Designing a minibinder against a MaoC family dehydratase

The target is a MaoC family dehydratase from Actinomycetes, and the sequence used here may represent just one domain of the protein.

Target sequence: MTRIIASADEARALIGEPLGVSEAILVDQTRIDDFADATDDHQWIHIDTEKARSSAFGGTIAHGYLTLSLLPRFASQIYRLDFGAARLNYGSNKVRYPTPVRSGSVLRATATLIDVRPAPQGTFVTARYTITADGAPKPACVAETITLVIA

Starting minibinder, 69 residues: DEDEEKYFGEPYPIYQQGMAVLIAYFEKYGRNITRTELRELVGKDLADRMIKALADSGIHVITDEELRQ

Structure prediction before any mutation:
């Protein structure tokens, strides 16, 4: 159930509160190969299944940026900033990748708002996401993103 | 903020350094680095910290005995 946040004041009141959990997303080898093609990053650890299987990793792993790139889909399944005329992906603050995402992993995300500030053209909303692979000992990604909600 | 210190506080993350060594070594030599070789490469203290950080993320650095198997 996607949480609807209908105003900047409501967003501010929710700072620090967990907003929910996304649906699962499968990160299979096809998705990794497509991302490699899209970004021209064909390092062997991502695409060479035979070589990666022989390595200490036991198989291929996703690009860190692939995991990060899934945030808009995860976010849409957790909450919606339902105010203002538009929402822009303004940028991100800190991003870390504490453990690899193995090919075949199932990812889920949680989100918490950590800051809501006025901007000349609207409102900056900062969220912290934790992306977790099923069965993994640490998060796949911890990231802070900034949405500009244009008035 | 436990996540802030846990994930953002380390200036030289041991896990990522270990990952880089494992990837580079496999690329150069076509096999997995052993714990002994890792210790020779980066020193015992850093290597042992790398081995632990990698194990905590599900990545096993093999022993000399395991290599011979």
């Amino acid at each position: 159930m996607t949480r609807i946040i209908a105003s900047a004041d409501e967003a501010r009141a929710l700072i620090g509160e967990p907003l929910g959990v996304s649906e699962a997303i499968l990160v299979d080898q096809t998705r990794i190969d497509d991302f490699a093609d899209a970004t021209d990053d064909h390092q062997w650890i991502h695409i060479d299944t035979e070589k990666a299987r022989s390595s200490a990793f036991g198989g291929t792993i996703a690009h860190g940026y692939l995991t990060l790139s899934l945030l808009p889909r995860f976010a849409s399944q957790i909450y919606r900033l339902d105010f203002g005329a538009a929402r822009l992906n303004y940028g991100s603050n800190k991003v870390r990748y504490p453990t690899p995402v193995r090919s075949g992993s199932v990812l889920r995300a949680t989100a918490t708002l950590i800051d809501v500030r006025p901007a000349p053209q609207g409102t900056f909303v900062t969220a912290r996401y934790t992306i977790t692979a099923d069965g993994a000992p640490k998060p796949a990604c911890v990231a802070e993103t900034i949405t500009l909600v244009i008035a | 903020d436990e996540d802030e210190e846990k994930y953002f506080g380390e200036p030289y993350p041991i896990y990522q350094q270990g990952m880089a060594v494992l990837i580079a070594y496999f690329e150069k030599y076509g096999r997995n680095i052993t714990r002994t070789e890792l210790r020779e490469l980066v020193g015992k203290d850093l290597a042992d910290r790398m081995i632990k950080a990698l194990a905590d993320s599900g990545i096993h650095v093999i022993t000399d005995e395991e290599l011979r198997q």

The site on the target has three parts. One is a strand surface where V142 and A143 lie among charged K94, R96, R128 and E144. Another is the loop from Y97 to P100. The third is a hydrophobic patch of W44, I45 and F57, bordered by K51 and the stretch from S54 to A56. The binder sets helix 1 against the strands and helix 2 across the loop and patch.

Each variant is compared with the working design, meaning the best design so far. All structures and binding outcomes here come from computation, not measurement.

The first variant combines K6A, Q17M and I59V, and modeling suggests that it loses affinity. Binder K6 in helix 1 and Q17 in helix 2 have no lasting contacts, whereas loop residue I59 rests against target A56, F57 and P100. The shorter valine may fill that space less well, but the variant cannot be placed reliably on the target, so the cause remains open.

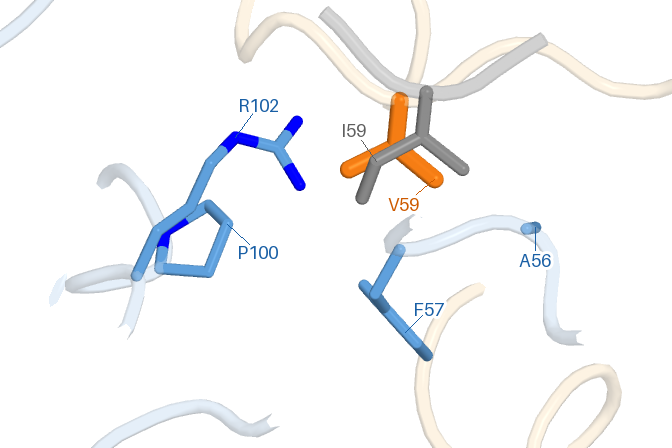
Binder I59V near target A56, F57, P100 and R102, with the old side chain gray, the new one orange and target residues blue. Dashes in these pictures mark polar contacts in a single prediction; the text follows the consensus of the predictions, so the two can differ.

When N32Q is modeled, the stability of the complex is essentially unaffected. In a binder loop, N32 hydrogen-bonds to the backbone of target S54 and A56. Glutamine offers the same amide on a longer arm and bonds to the backbone of S54 and S55, apparently an even exchange. The working design keeps N32.

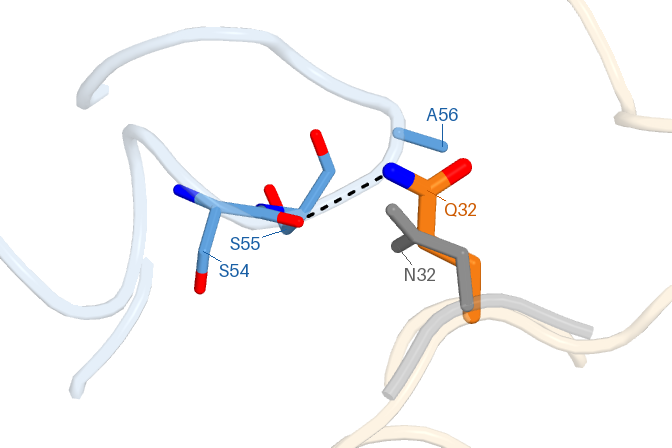
Binder N32Q beside target S54, S55 and A56.

Q16N, in helix 2, is predicted to be about indistinguishable from the working design. The shorter amide no longer reaches the backbone of target Y97, and binder E27 loses its salt bridge to target K51. Neither interaction seems to contribute much, perhaps because water competes well for such polar groups. The substitution is not adopted.

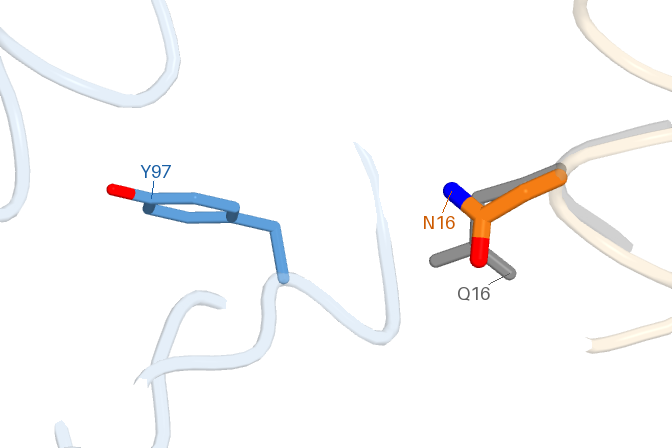
Binder Q16N beside target Y97.

Modeling suggests that, with F8M, Y15M and I23W, the binder loses affinity. In helix 1, methionine gives up the packing of F8 against target V95 and R96, though it reaches E144 and makes a backbone hydrogen bond to R96. In helix 2, M15 loses target P98, while W23 meets the same W44 and F57 as isoleucine. Removing two aromatic rings may be costly, but the three effects cannot be separated.

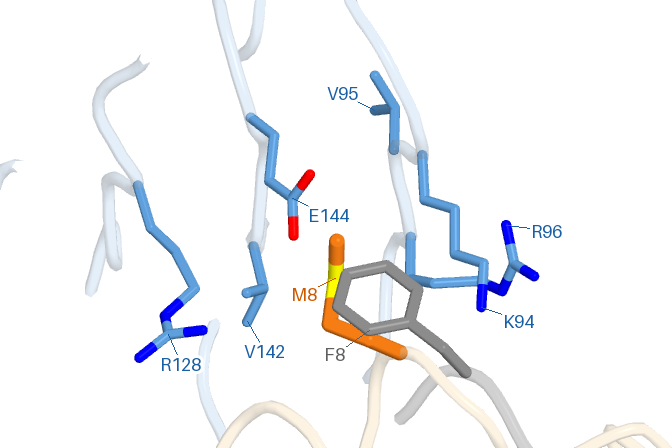
Binder F8M among target K94, V95, R96, V142 and E144.

When F8D is modeled alone, the complex is destabilized. The binder's phenylalanine lies against target K94, V95, R96 and V142, whereas aspartate finds no lasting partner, and binder E4 loses its salt bridges as well. Despite the positive charges nearby, this spot seems to favor a ring that covers the valines and the hydrocarbon stems of lysine and arginine.

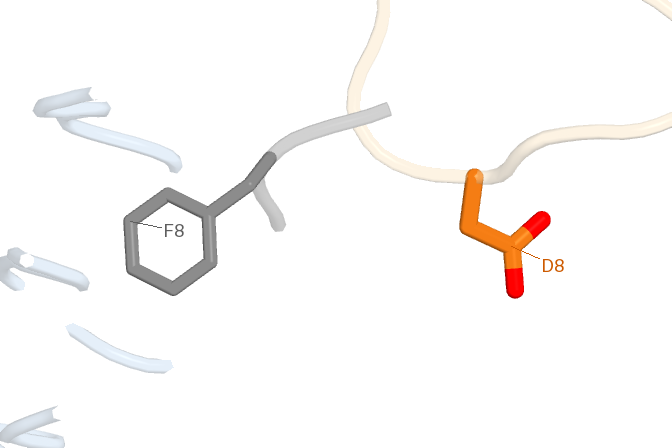
Binder F8D, with the old binder laid onto the new pose and no target residue close enough to draw.

E4W, in helix 1, is predicted to bind more tightly than the working design. The glutamate forms salt bridges with target K94 and R128 but also sits near the negative E144. Tryptophan instead leans on target P98, and neighboring contacts rearrange, with binder D3 replacing D1 as the partner of target R128. Relief of repulsion and added nonpolar burial are both plausible reasons. E4W is carried forward.

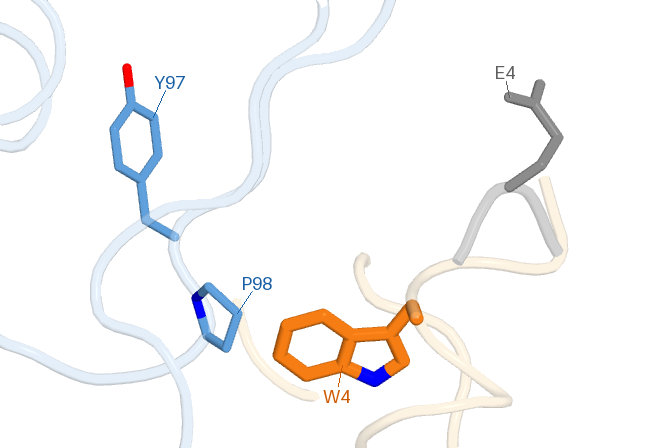
Binder E4W near target Y97 and P98, with the old binder laid onto the new pose.

With D1E, I23L and N32S, modeling suggests a large loss of affinity. The binder's first residue gives up its salt bridges to target K94 and R96. Serine keeps the hydrogen bond to the backbone of target A56 but loses the one to S54, along with the asparagine's packing. Leucine still meets target W44 and F57 and adds I45. The visible losses point toward positions 1 and 32, although neither is isolated.

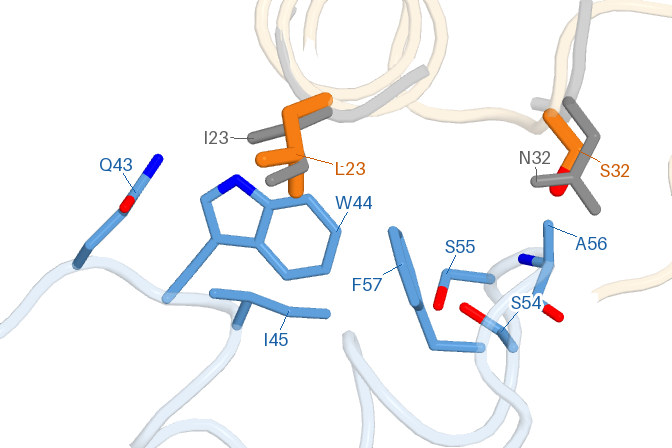
Binder I23L and N32S near target W44, I45, S54, A56 and F57.

When Y7K, D56T and I59G are modeled together, the complex is strongly destabilized, and no dependable arrangement emerges. In the working design, Y7 lies against target P139 and V142, I59 covers target F57 and P100, and D56 only grazes target P137 and K138. Removing hydrophobic support in two separate places could explain the result.

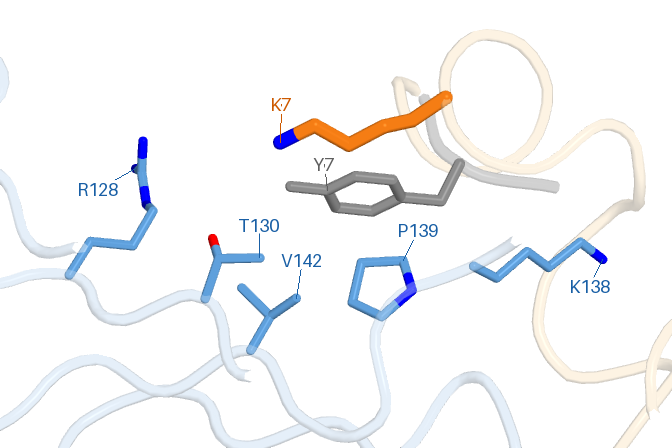
Binder Y7K near target R128, K138, P139 and V142.

The variant with Y25F, N32P and T36S is expected to bind more tightly than the working design. Binder positions 25 and 36, in helices 2 and 3, have no persistent target contact before or after. Proline surrenders the asparagine's hydrogen bonds but stays against target S55, and may stiffen the loop. Meanwhile, binder W4 gains packing with target R128 and A143 and a hydrogen bond to the backbone of Y129. No single substitution can take the credit, and all three are kept.

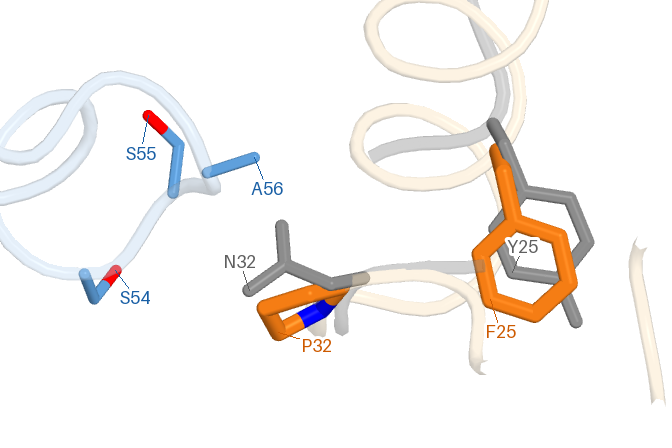
Binder N32P and Y25F, shown with target S54, S55 and A56.

Modeling suggests that L22G costs the binder much of its affinity, leaving its placement uncertain. The leucine only brushes target A56, so direct contact hardly explains the loss. More likely, glycine weakens helix 2 or the binder's own packing, since it adds backbone flexibility and removes a hydrophobic side chain.

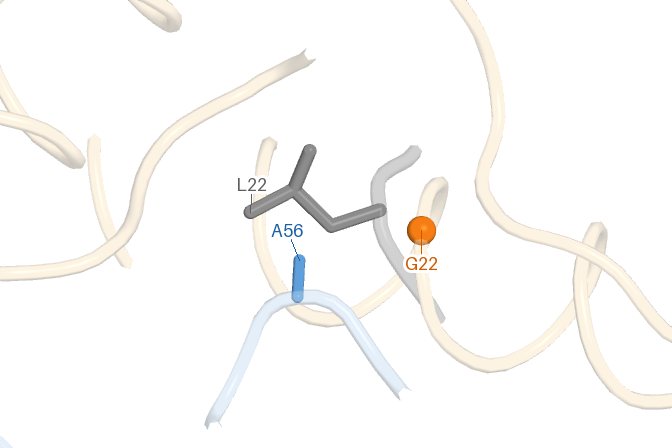
Binder L22G beside target A56.

When P11E is modeled, the complex is stabilized. Neither residue holds a contact with the target, and binder G58 even loses a backbone hydrogen bond to target R102, so the contacts do not explain the gain. An effect on the shape or charge of helix 2 is possible. P11E joins the working design.

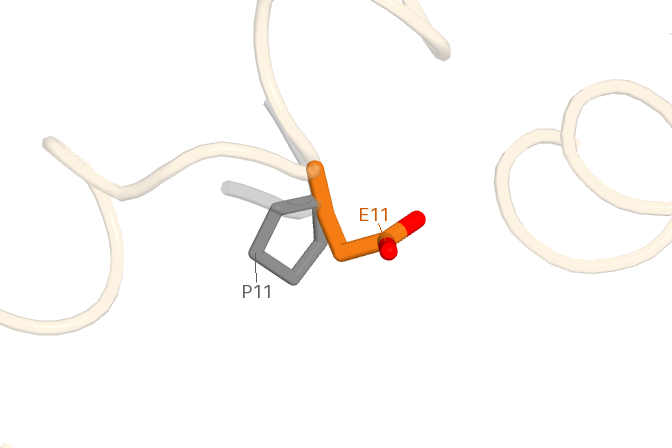
Binder P11E, with no target residue close enough to draw.

The combination of Y15F, E27D and H60K is predicted to be about level with the working design. Phenylalanine meets target P98 as tyrosine does, suggesting that the hydroxyl is dispensable. Aspartate trades the glutamate's hydrogen bond and packing with target W44 for a salt bridge to K51, and binder loop position 60 skims target A56 either way. None is adopted.

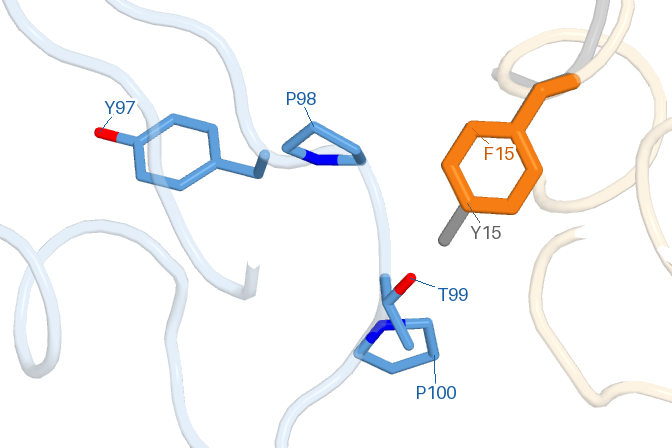
Binder Y15F beside target Y97, P98, T99 and P100.

Modeling suggests that, upon Y12Q in helix 2, the binder loses affinity. Both side chains hydrogen-bond to the backbone of target Y97 and touch R96, but only tyrosine also packs against Y97. The ring therefore seems to supply something that the hydrogen bond alone cannot.

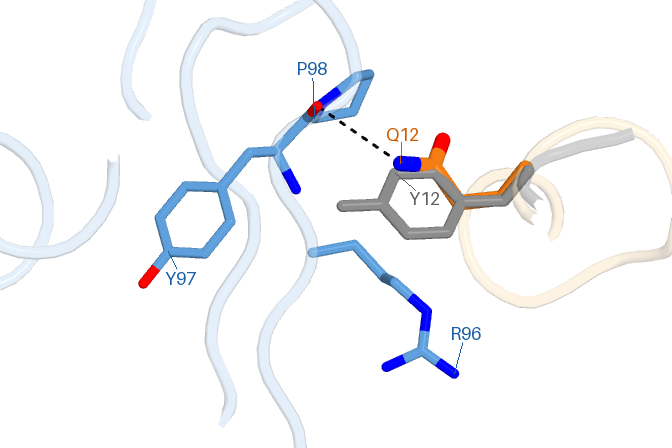
Binder Y12Q near target R96, Y97 and P98.

When W4E, E5Q and Q16F are modeled, the complex is greatly destabilized. Binder W4 now nestles among target K94, R128, V142, A143 and E144 and bonds to the backbone of Y129. Glutamate exchanges all this for its original salt bridges and its proximity to E144. Binder Q5 loses the salt bridges of E5 to target K94 and R128, while position 16 loses only a glancing contact. The result fits the earlier advantage of tryptophan, though the other substitutions may contribute.

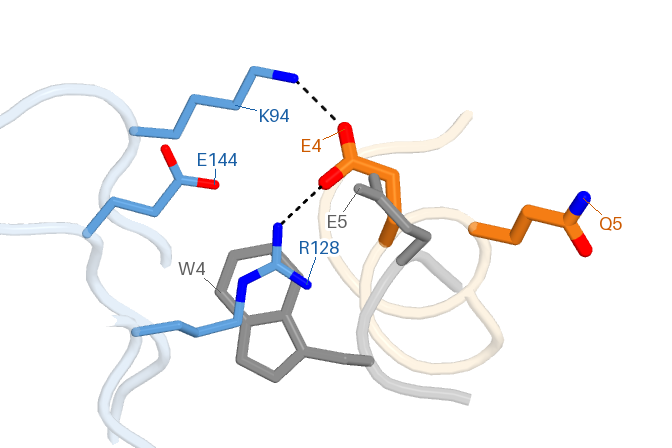
Binder W4E and E5Q near target K94, R128 and E144, with the old binder laid onto the new pose.

Together, M19W, E27Y and P32Q are predicted to bind more loosely than the working design. In helix 2, tryptophan keeps the methionine's contact with target F57 and adds I61, but tyrosine loses the glutamate's hydrogen bond to W44 and scarcely reaches it. Glutamine adds hydrogen bonds to the backbone of target S54 and S55. The extra contacts may fail to repay the loss at W44 or a more flexible binder loop.

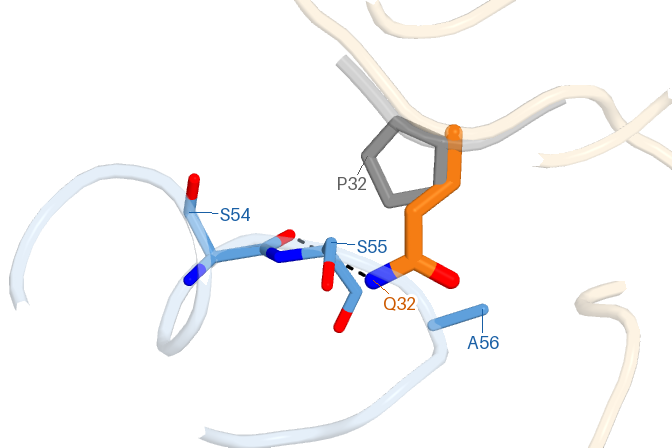
Binder P32Q beside target S54, S55 and A56.

Modeling suggests that F8Q lowers affinity. Glutamine retains only target K94, letting go of V95, R96 and V142. Binder W4 also loses its hydrogen bond, and E5 its salt bridges. As with aspartate, the disturbance spreads, which suggests that phenylalanine helps seat helix 1 on the strands.

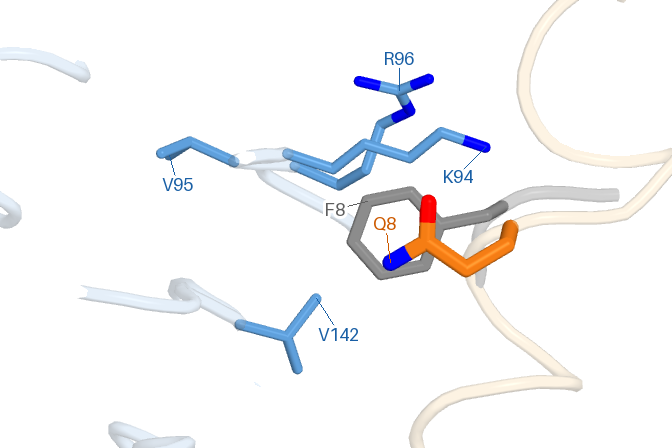
Binder F8Q among target K94, V95, R96 and V142.

When Y15V is modeled, the complex is sharply destabilized. The tyrosine rests on target P98, which valine hardly reaches. Aromatic rings pair well with proline, and branched valine is also a poor helix former. A need for the ring would fit both the tolerated phenylalanine variant and the weaker prediction for the one containing methionine.

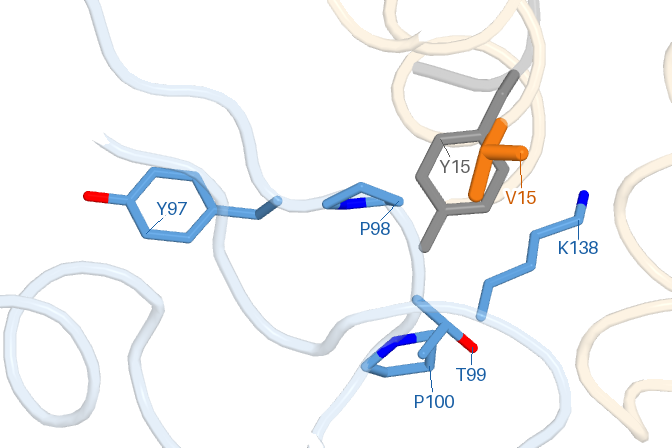
Binder Y15V near target Y97, P98, T99, P100 and K138.

P32I is predicted to bind about as well as the working design. Isoleucine keeps the contact with target S55 and adds A56 without evident benefit, so this loop position appears to accept quite different side chains. Proline stays.

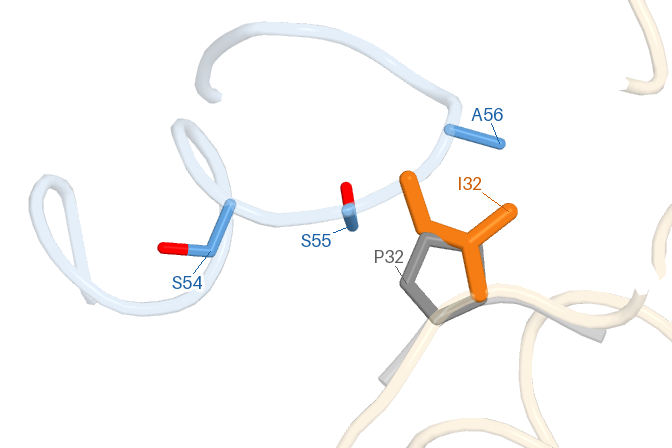
Binder P32I beside target S54, S55 and A56.

With I23L, F26V and I59W, modeling suggests a steep fall in affinity. In helix 2, F26 spans target W44, K51, S54 and S55, while valine reaches only W44 and S55. Binder L23 keeps the isoleucine's partners, and W59 adds target I61 to F57 and P100. The missing ring is a plausible cause, but tryptophan may fit poorly, and I23L has now appeared in two strongly disfavored variants.

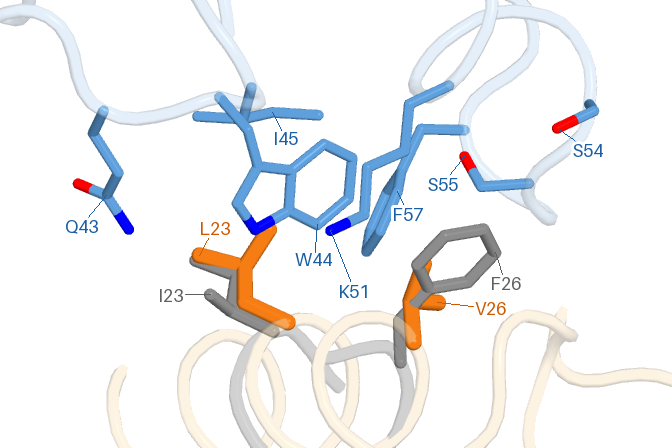
Binder I23L and F26V near target W44, I45, K51, S54, S55 and F57.

The best design overall carries E4W, P11E, Y25F, N32P and T36S. It is predicted to bind far better than the starting design, and its interface is modeled with confidence.

Final sequence: DEDWEKYFGEEYPIYQQGMAVLIAFFEKYGRPITRSELRELVGKDLADRMIKALADSGIHVITDEELRQ

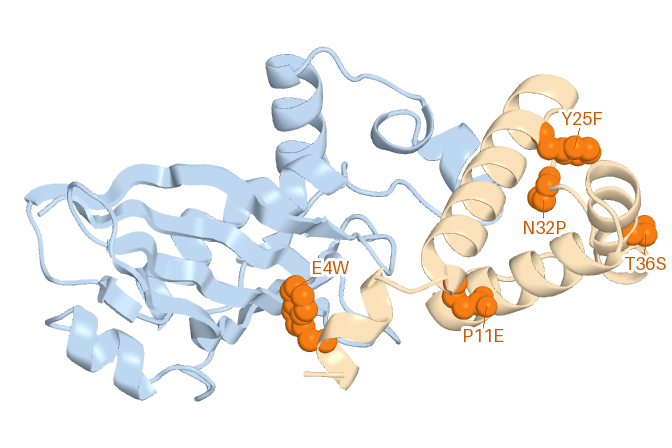
The whole final complex, with the target pale blue, the binder pale orange and side chains that differ from the start as orange spheres.

Against this target, the predictions favor aromatic side chains, even on the charged strands. There, binder W4 and F8 provide broad packing, supported by Y7, while E5 pairs with target K94 and R128. Along target R96 to P98, they favor tyrosine at binder position 12 and a ring at 15, with or without a hydroxyl. Single substitutions support the importance of positions 4, 8, 12 and 15.

Around target W44 and F57, the favored binder keeps hydrophobic M19, I23, F26 and I59, with an acidic residue at 27, although this evidence comes from combined substitutions. Binder position 32 is more permissive, and glutamate at 11 and leucine at 22 are favored despite little or no target contact. The predictions argue against polar replacements for the rings at 8 and 12, valine at 15, glycine at 22, and glutamate at 4, where it sits close to target E144.